A loop proline, wedged against the antibody's CDR-H2, was the most distinctive residue of this site on a DUF2922 domain-containing protein from Bacillaceae. The binder, an Fv, also covered the strand before that loop and the helix after it.

Target: MTKRLELIFENEMGGNVTLTLDNPVYPANPVVISSAMDSIVAQNVFTSTGGEIKAKKAARIVDRTVEVIDI

Starting Fv: VH: QVQLVQSGAEVKKPGSSVKVSCKASGYTFTNYIMNWVRQAPGQGLEYLGIIDPKYGITNYNEKFKGRVTITADKSTSTAYMELSSLRSEDTAVYYCARGPFYLKYSLDDGFVWGQGTMVTVSS VL: DVVMTQSPLSLPVTLGQPASISCRSSQSENSFLLRLFLYWFQQRPGQSPRRLIYQASKRYSGVPDRFSGSGSGTDFTLKISRVEAEDVGVYYCMQLLFSPPTFGQGTKLEIK

All structures and outcomes here came from computation, not from experiment. H: and L: mark the binder's heavy and light chains, and unprefixed residues belong to the target. Numbering is sequential along each chain. Each mutation was compared with the template, meaning the best design up to that point.

## Trial 1: L:Pro101→Phe

L:Pro101 in CDR-L3 rested against Val25 in the target loop. My guess from the prediction is that L:Pro101→Phe greatly weakened binding. The variant could not be placed reliably on the target, so its contacts were unknown. Possibly phenylalanine was too bulky, or CDR-L3 needed proline's rigidity.

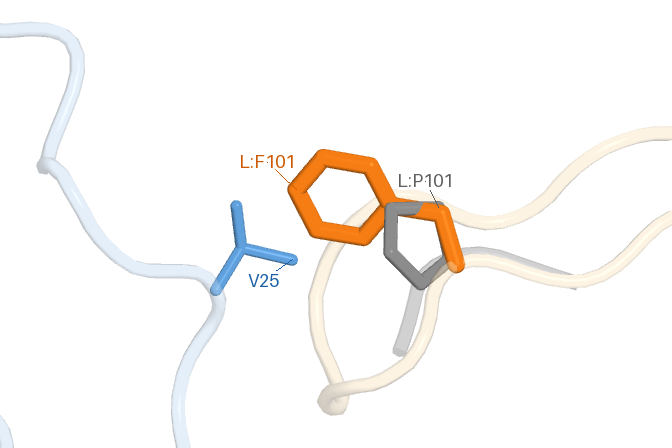
L:Pro101→Phe beside Val25, overlaid on the earlier pose, with the old side chain gray, the new one orange and the target blue. Each close-up shows one of several predicted models, with close polar atoms joined by dashes; the text goes by what most predictions agree on, which may be fewer bonds.

## Trial 2: L:Leu33→Ile

L:Leu33 in CDR-L1 touched Leu7 on a strand and Ile40 on the helix. With L:Leu33→Ile applied, predicted binding persisted about unchanged, and the template stayed. Isoleucine kept Ile40 but lost Leu7, suggesting that the latter contact mattered little.

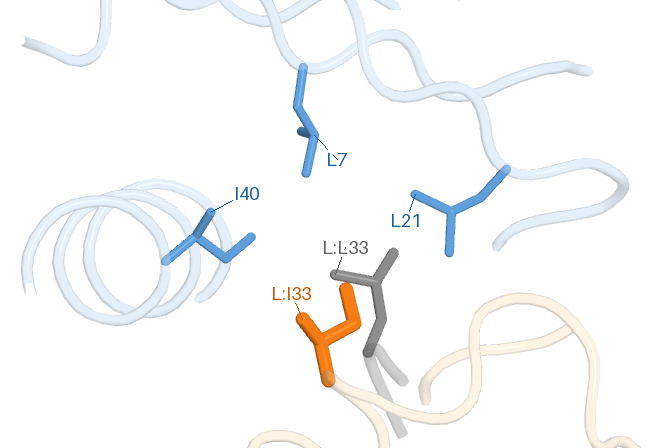
L:Leu33→Ile with Leu7, Leu21 and Ile40.

## Trial 3: H:Leu103→Thr

H:Leu103 in CDR-H3 only grazed Val31, near the start of the helix. The affinity prediction for H:Leu103→Thr was an improvement, making this the template. Threonine touched Val31 just as lightly, so the contacts did not explain the gain.

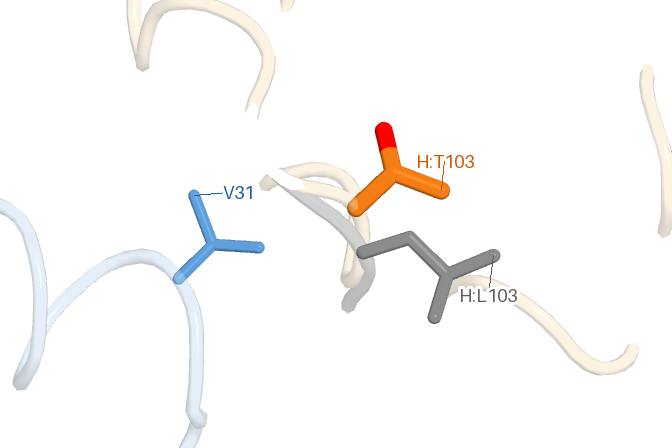
H:Leu103→Thr beside Val31.

## Trial 4: L:Arg35→Lys

L:Arg35 in CDR-L1 hydrogen-bonded to Gln43 on the helix. My reading is that L:Arg35→Lys left predicted binding about the same, and it was not kept. Lysine merely brushed Gln43, and H:Tyr102 lost its contact with Asn29. Neither interaction seemed essential.

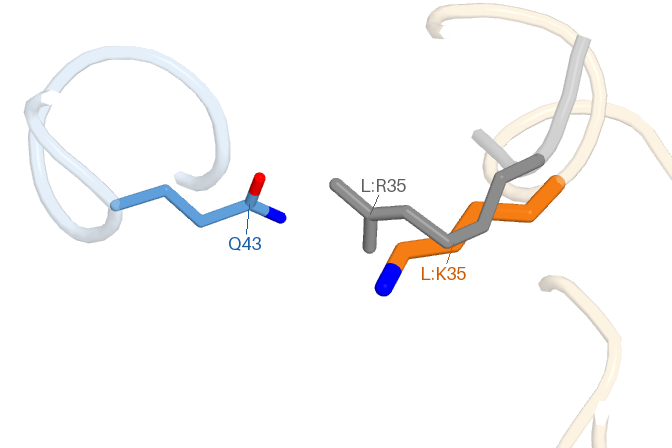
L:Arg35→Lys beside Gln43.

## Trial 5: L:Asn30→Ser

L:Asn30 in CDR-L1 lay against the strand residue Leu21. When L:Asn30→Ser was applied, modelled binding held roughly steady, so the template kept asparagine. Serine still reached Leu21, while L:Leu33 gained Leu7 and H:Tyr102 lost Asn29. Either small polar residue apparently served.

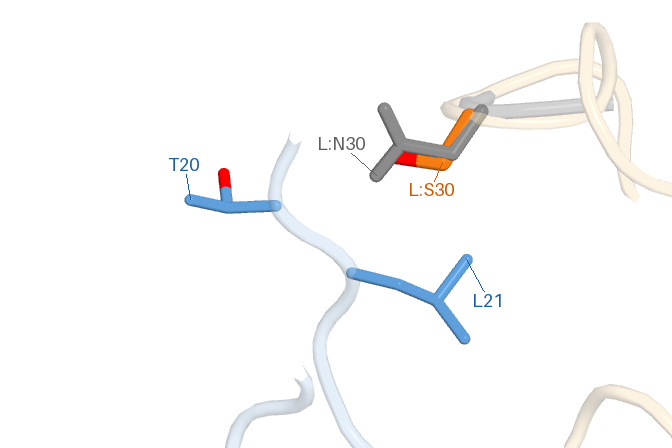
L:Asn30→Ser with Thr20 and Leu21.

## Trial 6: H:Tyr102→Thr

H:Tyr102 in CDR-H3 covered Asn29 and Pro30, where the loop met the helix. Computed affinity for H:Tyr102→Thr improved on the template, and the mutation was carried forward. Threonine kept both contacts, although H:Leu107 came away from Val31. The aromatic ring appeared unnecessary, but why threonine did better was unclear.

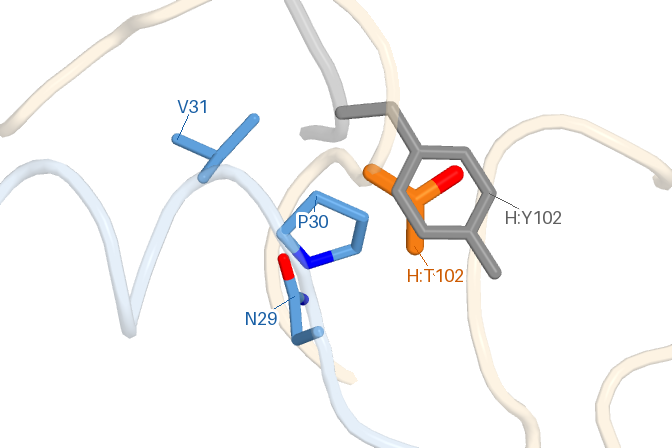
H:Tyr102→Thr with Asn29, Pro30 and Val31.

## Trial 7: H:Ile33→Gln

H:Ile33 in CDR-H1 sat against Pro27 and Asn29. Going by the prediction, H:Ile33→Gln strengthened binding, and it joined the template. Glutamine retained Asn29 and hydrogen-bonded to the backbone of Ala28. Elsewhere H:Leu107 regained Val31, H:Asp52 left Pro27, and L:Arg35 lost its bond to Gln43. The amide probably helped by satisfying a backbone polar group, which isoleucine could not do.

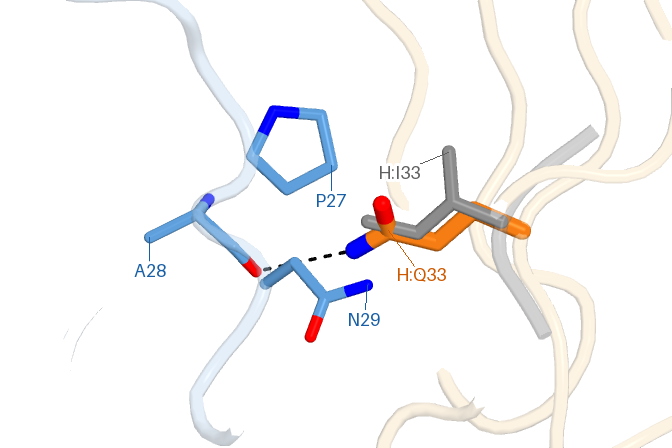
H:Ile33→Gln with Pro27, Ala28 and Asn29.

## Trial 8: H:Ile50→Leu

H:Ile50 in CDR-H2 pressed against Pro27. Once H:Ile50→Leu was applied, predicted binding weakened sharply. Leucine still touched Pro27, and new hydrogen bonds ran from H:Gln33 to the Pro27 backbone and from L:Asn30 to the Thr20 backbone. These contacts did not account for the drop, though isoleucine's branching close to the backbone may have mattered to the fit.

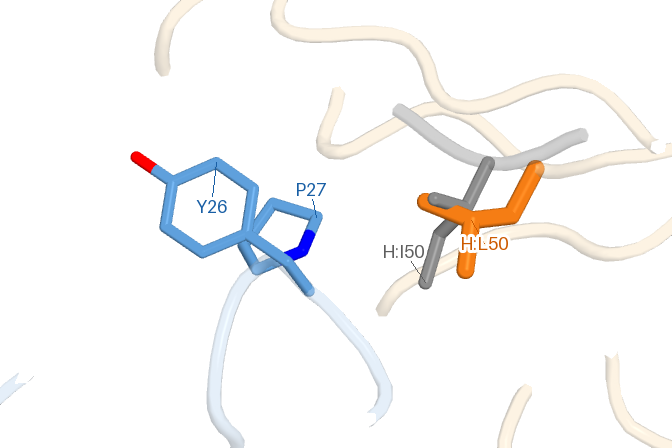
H:Ile50→Leu with Tyr26 and Pro27.

## Trial 9: H:Lys104→Tyr

H:Lys104 in CDR-H3 made only glancing contact with Val31. The affinity prediction for H:Lys104→Tyr was a decline from the template. Tyrosine engaged Val31 no more closely, leaving no evident cause at the interface.

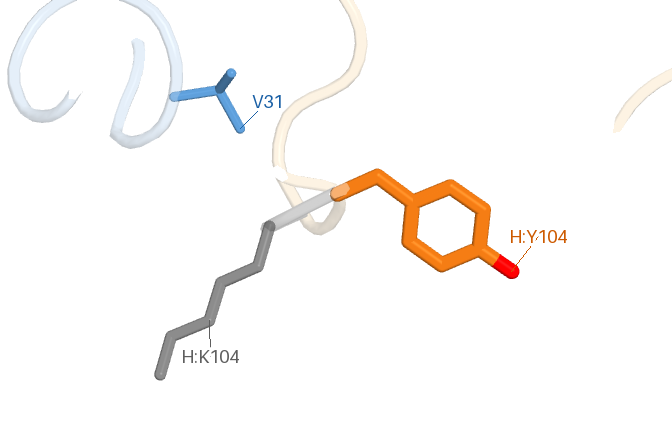
H:Lys104→Tyr beside Val31.

## Trial 10: L:Phe98→Gly

L:Phe98 in CDR-L3 leaned on Leu21. My guess from the modelling is that L:Phe98→Gly weakened binding. Glycine only skimmed Asn23, Pro24 and Val25. L:Asn30 traded its Leu21 contact for a bond to the Thr20 backbone, and L:Leu33 lost Leu7. Removing the ring likely uncovered hydrophobic surface and loosened CDR-L3.

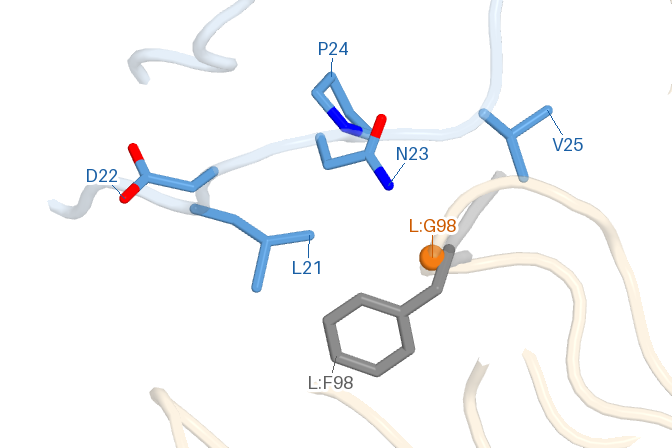
L:Phe98→Gly with the target stretch from Leu21 to Val25.

## Trial 11: L:Leu97→Gln

L:Leu97 in CDR-L3 contacted Leu21 and shared a backbone-to-backbone hydrogen bond with Val25. With L:Leu97→Gln in place, binding was expected to weaken. The backbone bond survived, but both this position and L:Phe98 lost Leu21. L:Leu33 shifted from Leu7 to Leu21, L:Phe37 lost the target's Ile33, and L:Glu29 came near the similarly charged Asp22. A polar amide probably disrupted this hydrophobic cluster.

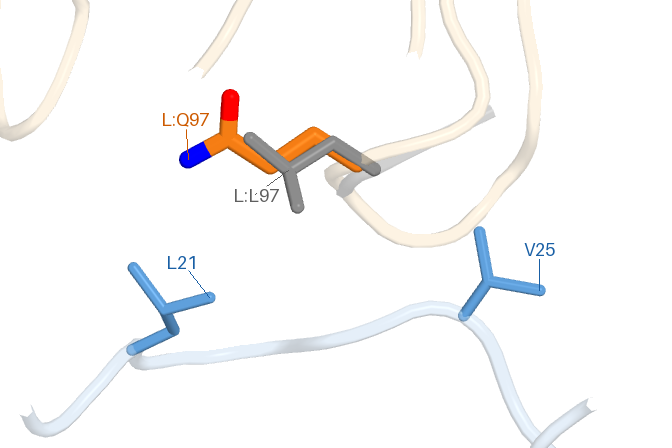
L:Leu97→Gln with Leu21 and Val25.

## Trial 12: L:Leu97→Thr

The template still had L:Leu97, with its side chain on Leu21 and its backbone bonded to Val25. Computed affinity for L:Leu97→Thr showed a decline. Threonine preserved both interactions, but L:Leu96 lost Val25 and L:Leu33 again moved from Leu7 to Leu21. Together with glutamine, this suggested that the cluster depended on leucine's shape and nonpolar bulk.

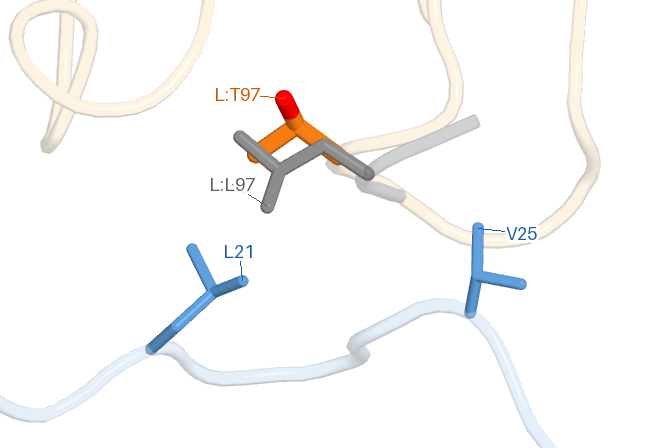
L:Leu97→Thr with Leu21 and Val25.

## Trial 13: H:Gln33→Ser

H:Gln33 bonded to the Ala28 backbone and touched Asn29. I read H:Gln33→Ser as weakening predicted binding. Serine made no lasting contact with the target. Since isoleucine had also fared worse than glutamine, this position seemed to need both polarity and reach.

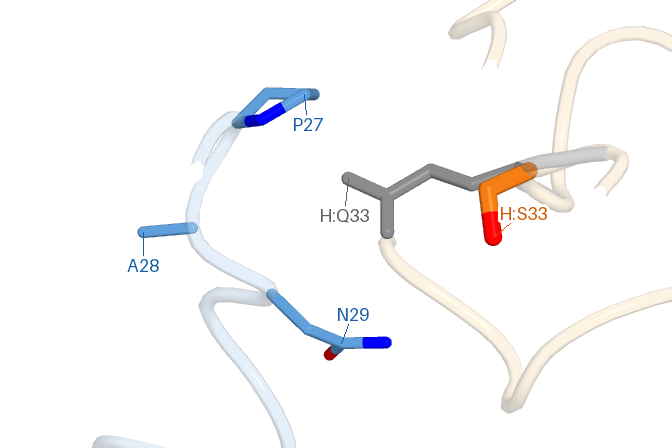
H:Gln33→Ser with Pro27, Ala28 and Asn29.

## Trial 14: H:Ser106→Phe

H:Ser106 in CDR-H3 lay just within reach of Val31. When H:Ser106→Phe was applied, modelled binding weakened. Phenylalanine found no stable partner on the target, so it may have added hydrophobic bulk with nothing to bury it against.

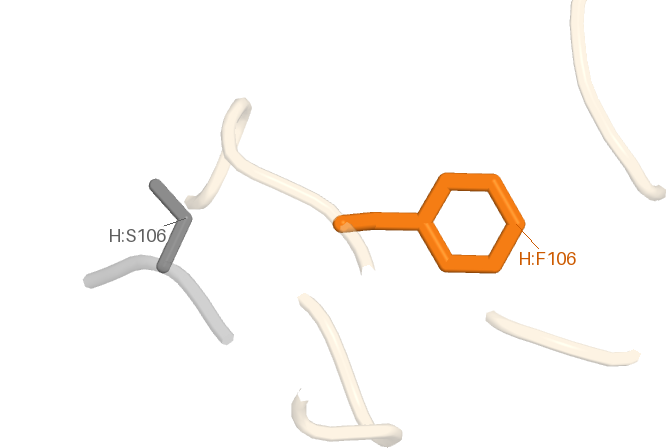
H:Ser106→Phe, with the old binder overlaid on the new pose and no target residue near enough to draw.

## Trial 15: H:Phe101→Ser

H:Phe101 in CDR-H3 lightly brushed Asn29 and Val31. My guess from the prediction is that H:Phe101→Ser strengthened binding, and it became the template. Serine's backbone hydrogen-bonded to Asn29, H:Thr102 gained contact with Pro30, and L:Arg35 recovered its bond to Gln43. Because serine bonded through its main chain, shedding the ring may have let CDR-H3 settle closer.

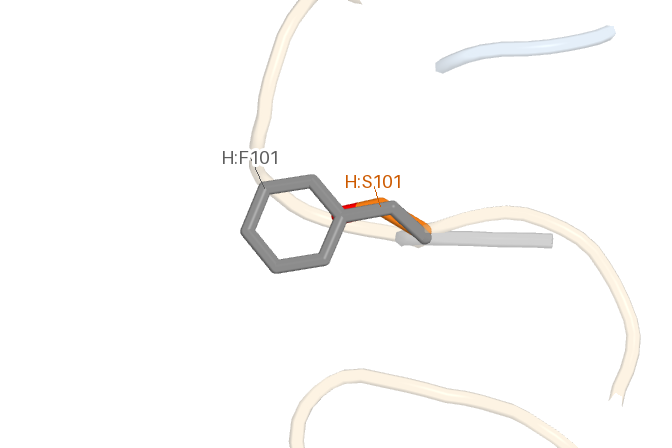
H:Phe101→Ser, with no target residue near enough to draw.

## The best design and what the target favored

The best design combined H:Ile33→Gln, H:Phe101→Ser, H:Tyr102→Thr and H:Leu103→Thr. Its predicted binding was far better than that of the starting Fv, and its interface was modelled with confidence.

Final Fv: VH: QVQLVQSGAEVKKPGSSVKVSCKASGYTFTNYQMNWVRQAPGQGLEYLGIIDPKYGITNYNEKFKGRVTITADKSTSTAYMELSSLRSEDTAVYYCARGPSTTKYSLDDGFVWGQGTMVTVSS VL: DVVMTQSPLSLPVTLGQPASISCRSSQSENSFLLRLFLYWFQQRPGQSPRRLIYQASKRYSGVPDRFSGSGSGTDFTLKISRVEAEDVGVYYCMQLLFSPPTFGQGTKLEIK

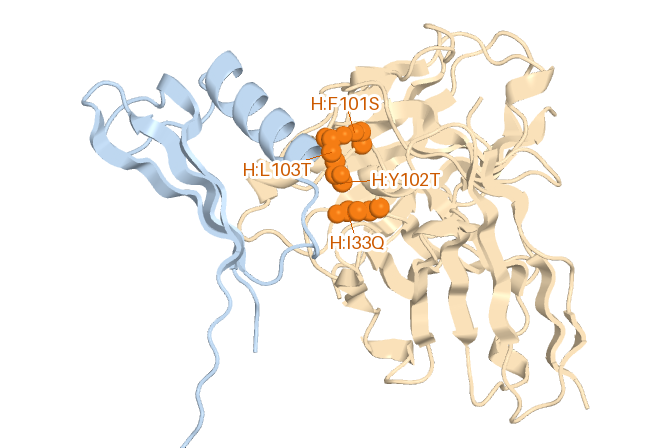
The final complex, with the target pale blue, the binder pale orange and the side chains that differ from the start as orange spheres.

On the light chain, the predictions favored hydrophobic L:Leu97 and L:Phe98 against Leu21, and compact L:Pro101 against Val25. Among untested positions, L:Phe32, L:Leu36 and L:Phe37 covered nonpolar parts of the strand and helix, while L:Ser99 bonded to Asn23 and L:Gln55 to Ser35.

On the heavy chain, they favored isoleucine at H:50 against Pro27, alongside the untested H:Ile57 and H:Asn59 on Tyr26. They also preferred a long polar side chain at H:33 to reach the Ala28 backbone, and small hydroxyl-bearing residues at H:101 to H:103, near Asn29 and the start of the helix.

Conservative swaps at L:30, L:33 and L:35 made little computed difference. The predictions argued against adding aromatics at H:104 or H:106, shortening H:Gln33, and thinning the hydrophobic cover over Leu21, and most strongly against leucine at H:50 or phenylalanine at L:101.